# Mutating a nanobody against a Bacillus cereus group protein

The target is a group-specific protein from the Bacillus cereus group, possibly a single domain of it. The site spans several strands and their neighboring loops.

Target sequence: MYQLEYRLRDETPIYHFKQMEIGQIFAHRTTNHHILDGKTYTSISVAVEDDLFVIYVDPSYTSLPNEIYTYKTPHVELHLESPFSSILIDTIDCVNFTNLQMYMGTDYFNWKEKTYTVKDSVVDVGRGVYMLIIDETM

Starting nanobody (VHH): EVQLVESGGGLVQPGGSLRLSCTASGMLFGVIRMGWYRQAPGNQRELAATIIADDIPEYADSVKGRFTISRDKNTVYLQMNSLKPEDTAVYYCHLGRRIGRSSTVDYWGQGTQVTVSS

The two are predicted to dock like this:
């Protein structure tokens, strides 16, 4: 188990996880946007300080989904980008965070015989879910 | 792709008020700034007001106390009170979005004319 800390540019800590699996840490570190306590942030850079993993963020606005479901096991939500909105088309119930982080760190992936391009990513800590904003690839 | 839809410009007498609005299409990701720039004839485009993602407003000195910027989800508003002839300009909605860790993309509206004349 490892520690993960979110910081602003000026080093102000804003969120801290005392016990996190390495796979979950990497999933957070490869995610572009972060929802923490109802506030939204976007990644700047990542660092390692001895035994502490760090994510530097700026405050940002990311549209919050109306979804209120909270996941108890590692899940990825697949949101298909469209001209008018993104649409939740499926979820992936991952075996563990090592499996989950493989989805969060890729530009392309196959799912149910289709190939998708990852356009963006969001972690919603309150719902315990990792979201991919995707588009279909030929 | 983000598209910005502006409304609220027009002609008003000195001392009057106008309210601009700008709505961004679709779901937004990583927006760090939304606001308004203005450009009078013969001048550079300049910041009028912007709201940072934490809803912290910033204003040009020339509009402080008269303009109020606010945001509701994907829509940003500019309430312009005590308008002066020097506020006459095209007002452009602006949205700054983080793409990846080191890149920002700027989106601009088509502009709306505000004219303050006696």
């Amino acid at each position: 188990m490892y520690q993960l800390e979110y910081r602003l540019r000026d080093e102000t800590p804003i969120y801290h996880f005392k016990q996190m699996e390495i796979g979950q840490i990497f999933a957070h570190r490869t995610t572009n946007h972060h929802i923490l306590d109802g506030k939204t942030y976007t990644s700047i850079s990542v660092a390692v300080e001895d035994d502490l993993f760090v994510i530097y963020v700026d405050p940002s606005y990311t549209s919050l989904p109306n979804e209120i479901y909270t996941y108890k096991t590692p899940h990825v939500e697949l949101h298909l980008e469209s001209p008018f909105s993104s649409i939740l088309i499926d979820t992936i119930d991952c075996v563990n965070f090592t499996n989950l982080q493989m989805y969060m760190g890729t530009d392309y992936f196959n799912w149910k015989e289709k190939t998708y391009t990852v356009k963006d990513s969001v972690v919603d800590v309150g719902r315990g879910v990792y979201m991919l904003i995707i588009d279909e690839t030929m | 792709e983000v598209q910005l839809v502006e409304s609220g410009g027009g002609l008003v007498q000195p001392g009057g008020s106008l309210r601009l609005s700008c709505t961004a299409s679709g779901m937004l990701f990583g927006v760090i700034r939304m606001g308004w720039y203005r450009q009078a004839p013969g001048n550079q485009r300049e910041l009028a007001a912007t709201i940072i993602a934490d809803d912290i407003p910033e204003y040009a000195d020339s509009v402080k106390g008269r303009f109020t910027i606010s945001r509701d989800k994907n829509t940003v508003y500019l309430q312009m009170n005590s308008l002066k002839p020097e506020d006459t300009a095209v007002y452009y909605c602006h949205l700054g979005r983080r793409i990846g860790r080191s890149s920002t993309v700027d989106y601009w509206g088509q502009g709306t004319q505000v004219t303050v004349s006696s």

Numbering runs sequentially along each chain. All structures and binding effects are computed, and none is measured.

Initially, the binder's CDR1 follows target Y61, T62 and S63, CDR2 lies against P59 and S60, and CDR3 reaches T42, D58 and D120. Each round mutates the parent, the best design so far, and is compared with it. Mutations always refer to the binder.

## Round 1: F29W, G30P, R98N

F29W, G30P and R98N together are predicted to impair binding severely, leaving no reliable pose. In the parent, F29 contacts target T62, V122 and I133, G30 hydrogen-bonds to Y61 and T62, and R98 forms a salt bridge with D58. Tryptophan adds bulk, proline lacks a backbone NH and asparagine is uncharged, so any could contribute. None is kept.

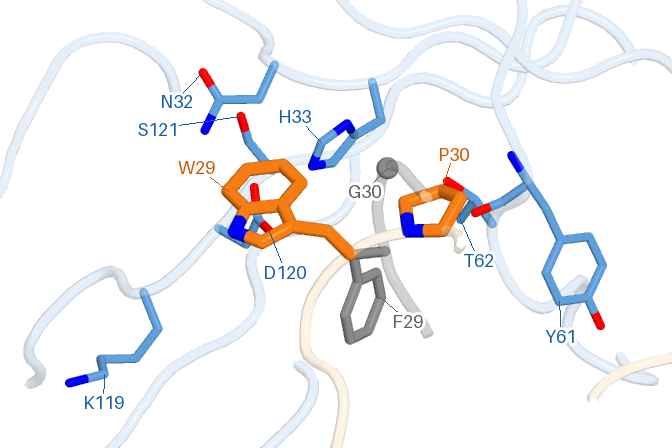
F29W and G30P overlaid on the parent's pose near target Y61, T62 and D120, with old side chains gray, new ones orange and target residues blue. Here and below, any dashes link polar atoms that lie close in one sampled model; a bond that most other predictions lack is treated as absent in the text.

## Round 2: V31F

With V31F, predicted affinity is far lower, and the model cannot place the binder with confidence. CDR1 residue V31 meets target Y61 through both packing and a backbone hydrogen bond. A phenyl ring is probably too large for that arrangement, and valine stays.

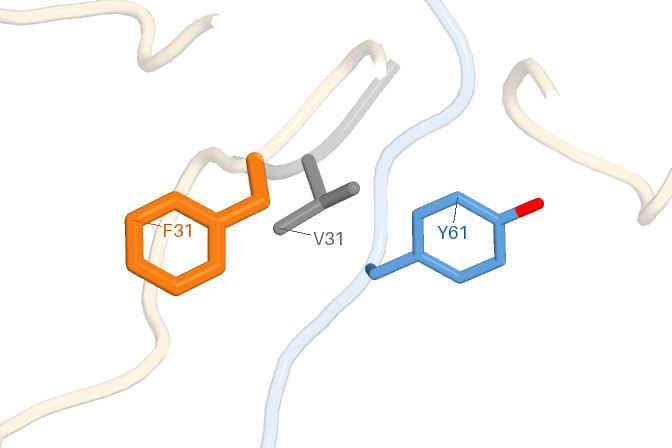
V31F beside target Y61.

## Round 3: L28K

L28K makes the nanobody much less likely to bind, by the model, and is discarded. L28 rests against target Y61 while its backbone hydrogen-bonds to S63. The variant has no dependable pose, but a flexible, charged lysine plausibly suits the aromatic surface less well.

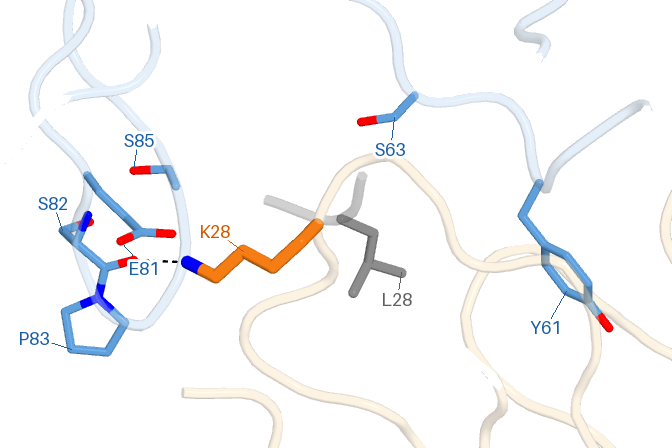
L28K near target Y61, S63 and E81.

## Round 4: G26E, G30A, I32K, R101M

Combining G26E, G30A, I32K and R101M sharply lowers predicted affinity, with no credible pose. Binder G26 and I32 only graze the target, G30 bonds to target Y61 and T62, and R101 bonds to the backbone of target R29. Added CDR1 charges, a methyl at position 30 and the lost arginine are all possible causes. The parent stands.

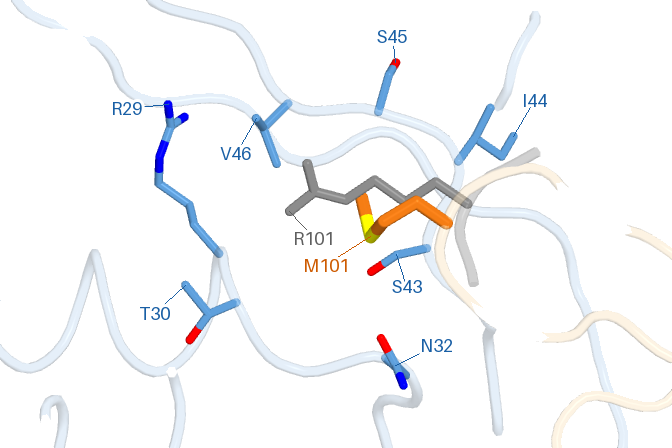
R101M overlaid on the parent's pose near target R29, I44 and V46.

## Round 5: D54N

D54N leaves predicted binding essentially unchanged and is not adopted. The parent's CDR2 aspartate touches target P59, whereas asparagine makes no persistent contact. Neither that contact nor the charge appears to matter much.

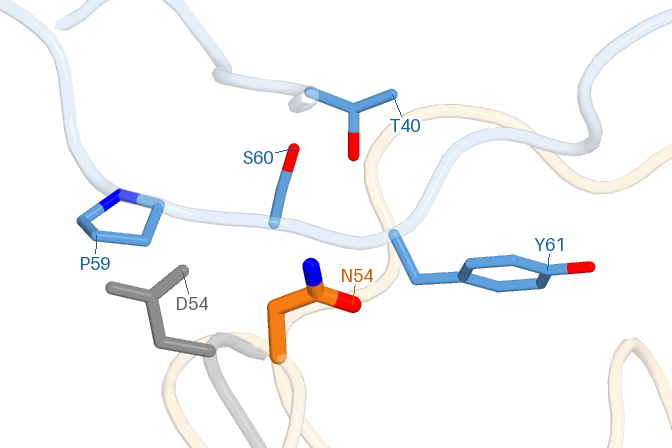
D54N near target P59 and S60.

## Round 6: I32P, A53L, D54I

I32P, A53L and D54I are predicted to impair binding greatly, and no trustworthy pose emerges. Binder I32 brushes target T42, P59 and S60, while A53 contacts P59 and S60 and D54 contacts P59. Proline may distort CDR1, or the larger hydrophobic groups may crowd CDR2. All are dropped.

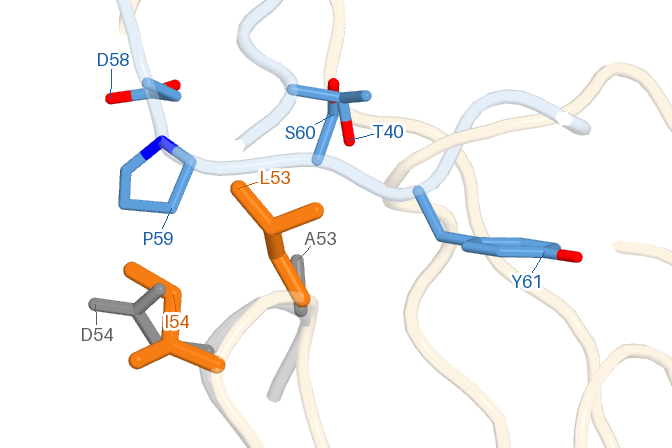
A53L and D54I overlaid on the parent's pose near target P59 and S60.

## Round 7: F29I, V31I, E58D, I99Y

With F29I, V31I, E58D and I99Y, predicted affinity is higher, and this variant becomes the parent. Binder I29 retains the contact with target I133 and trades T62 and V122 for H33. I31 preserves valine's packing and backbone bond with target Y61, while CDR2 position 58 stays off the interface.

In CDR3, I99 has no lasting contact, but Y99 lies against target K119 and hydrogen-bonds to its backbone. Tyrosine offers both a broad surface and a polar tip, which may explain the gain, though no mutation is isolated.

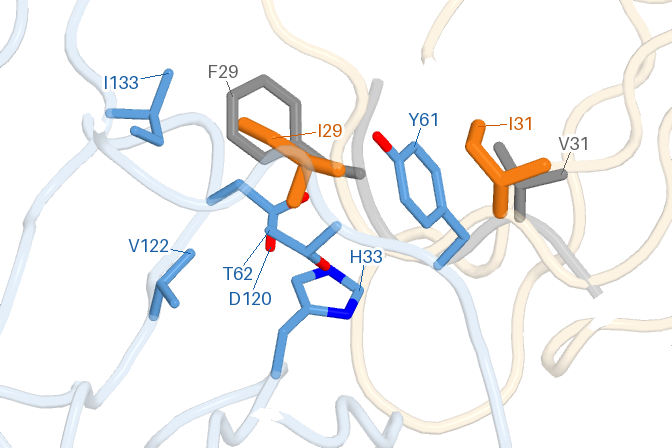
F29I and V31I near target H33, Y61 and I133.

## Round 8: I32T, A53S, Y99G, R101K

The variant carrying I32T, A53S, Y99G and R101K is far less likely to bind, by the model, and its placement is uncertain. Glycine removes the ring that meets target K119, and lysine replaces the arginine bonded to target R29. The other mutations add hydroxyls near target P59 and S60. Their effects cannot be separated, and the parent is retained.

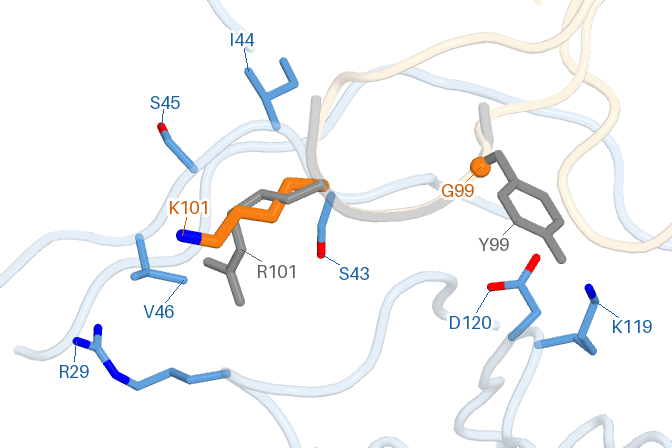
R101K and Y99G overlaid on the parent's pose near target R29, K119 and D120.

## Round 9: R33E

R33E is predicted to improve binding and is carried forward. Neither side chain at this CDR1 position steadily touches the target. Nearby, binder M27 gains contacts with target E81 and S85, L28 shifts its packing from Y61 to S63, and G26 loses a backbone bond to F84. The charge reversal may act indirectly through loop positioning, but the contacts do not establish this.

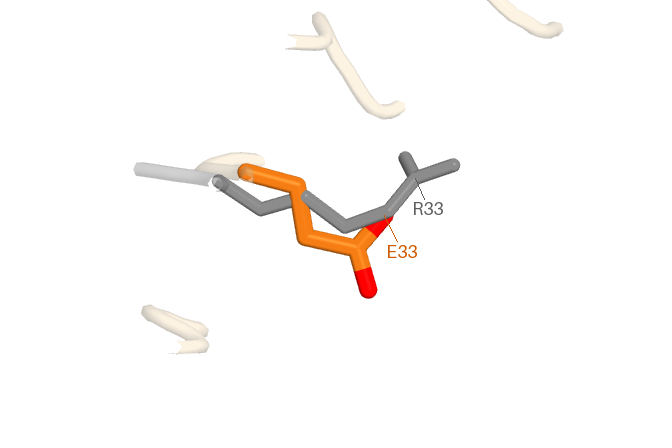
R33E, with no target residue close enough to draw.

## Round 10: G30S, R98K, G100D, R101Y

Predicted affinity falls steeply with G30S, R98K, G100D and R101Y, which yield no convincing pose and are rejected. Each replaces a hydrogen-bonding residue: G30 engages target Y61 and T62, R98 engages H33 and D58, G100 engages D120, and R101 engages R29 and N32. Placing an aspartate beside target D120 could cause repulsion, among other explanations.

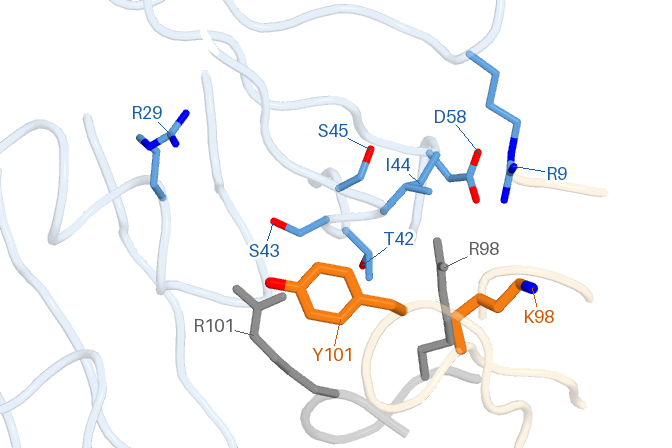
R101Y and R98K overlaid on the parent's pose near target R29, T42 and D58.

## Round 11: I29L, I31L, Y99K, G100N

I29L, I31L, Y99K and G100N are predicted to impair binding heavily, so the parent remains. L31 maintains the contacts with target Y61, while L29 loses H33 and L64 and gains D120. In CDR3, Y99's hydrogen bond to target E81 and packing around K119 disappear, as does G100's backbone bond to D120. Their replacements make only glancing contact, suggesting that CDR3 accounts for part of the loss.

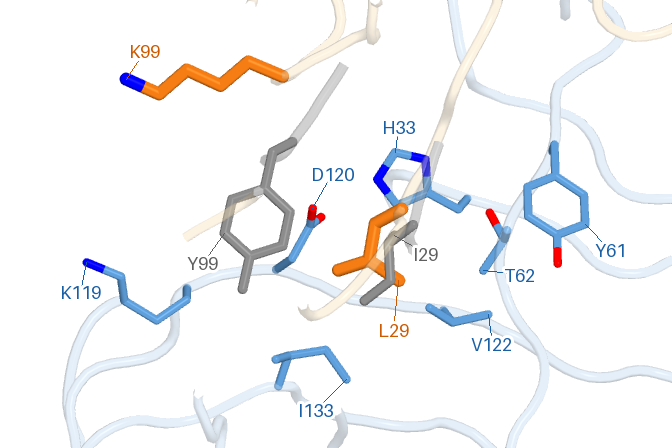
I29L and Y99K near target H33, K119, D120 and I133.

## Round 12: D54S, D55G, D106N

After D54S, D55G and D106N, the nanobody is less likely to bind, by the model, and the set is dropped. S54 still meets target P59, and binder positions 55 and 106 make no stable contact before or after. Binder R101 loses its bond to target N32, but packing increases elsewhere, so the contacts offer no clear explanation.

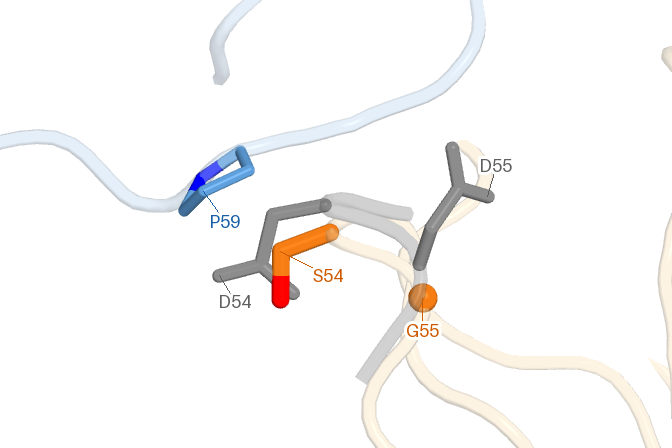
D54S and D55G near target P59.

## Round 13: I52L, D54S, V105E

I52L, D54S and V105E raise predicted affinity, giving a new parent. S54 keeps the contact with target P59, while L52 and E105, like their predecessors, stay off the interface. Binder E1 gains a backbone bond to target P83, and both E1 and M27 now contact F84, which may account for the benefit.

D54S and the loss of R101's bond to target N32 also occur in round 12, so neither alone explains the opposite outcomes.

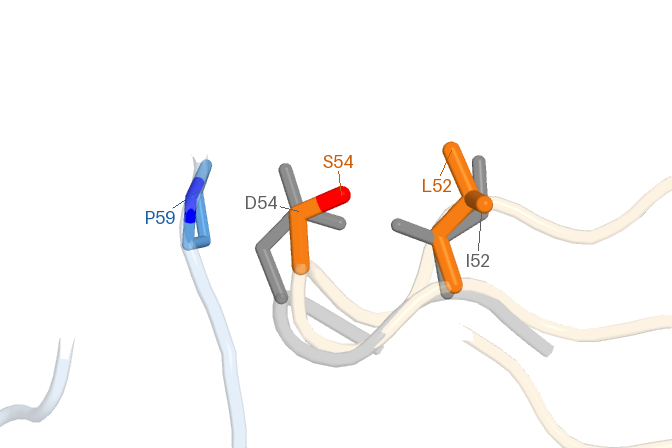
D54S and I52L near target P59.

## Round 14: L28F

L28F gives much lower predicted affinity and is not retained. Phenylalanine preserves leucine's packing with target Y61 and S63 and the backbone bond to S63. However, binder E1 and M27 lose their packing against target F84, although M27 gains a backbone bond there. The ring may displace its neighbors.

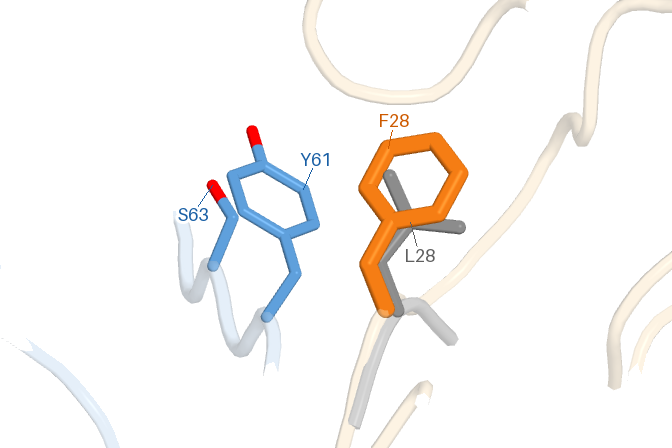
L28F beside target Y61 and S63.

## Round 15: G26S, G30L, R101K

With G26S, G30L and R101K, binding is far less likely by the model, and the pose is unresolved. In the parent, G26 skims target F84, G30 bonds to Y61 and T62, and R101 now forms a salt bridge with D107. Leucine may obstruct the close backbone approach at position 30, though the other mutations could contribute. The parent stays.

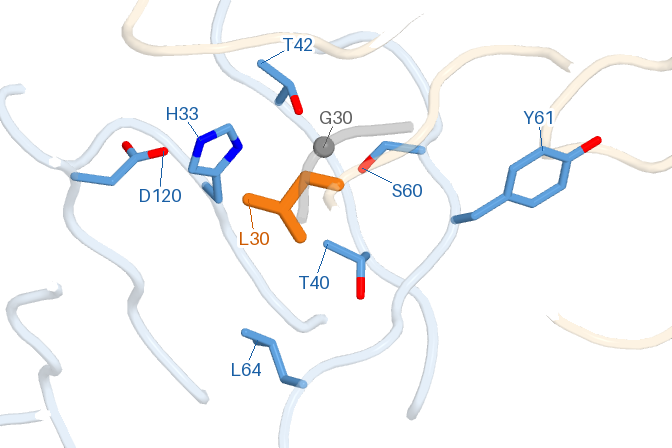
G30L near target H33, Y61 and L64.

## Final design

The best design comes from round 13 and carries F29I, V31I, R33E, I52L, D54S, E58D, I99Y and V105E. Its predicted affinity is far higher than the start's, and its interface is modelled with confidence.

Final sequence: EVQLVESGGGLVQPGGSLRLSCTASGMLIGIIEMGWYRQAPGNQRELAATILASDIPDYADSVKGRFTISRDKNTVYLQMNSLKPEDTAVYYCHLGRRYGRSSTEDYWGQGTQVTVSS

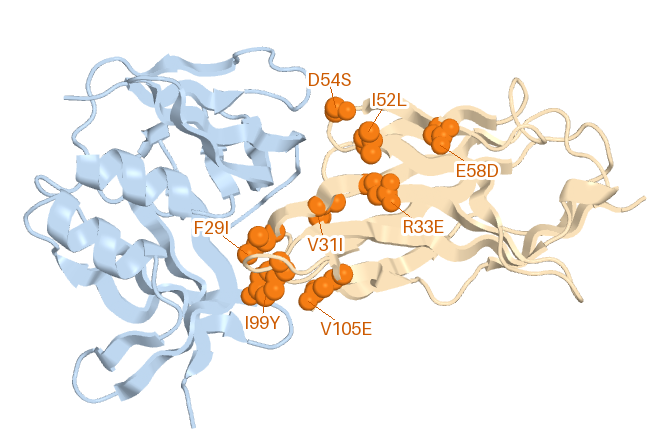
The final complex, with the target pale blue, the binder pale orange and side chains that differ from the start as orange spheres.

## What the predictions favor

The predictions favor a CDR1 whose backbone pairs with target Y61 through S63, supported by medium-sized aliphatic side chains. Binder L28 and I31 lie against target Y61, I29 reaches H33, L64 and I133, and M27 joins the N-terminus around F84. Lysine or phenylalanine at binder position 28 and phenylalanine at 31 are each strongly disfavored. Glycine is the safest choice at 30, although its replacements are only tested alongside other mutations.

In CDR3, the favored arrangement puts R98 against target H33 and T42, Y99 against E81 and K119, G100 at D120, and R101 at D107. Evidence for these choices also comes from combined mutations.

CDR2 meets target P59 and S60 with the small residues A53 and S54, and position 54 tolerates several small polar side chains. Away from direct contact, the model prefers glutamate to arginine at binder position 33.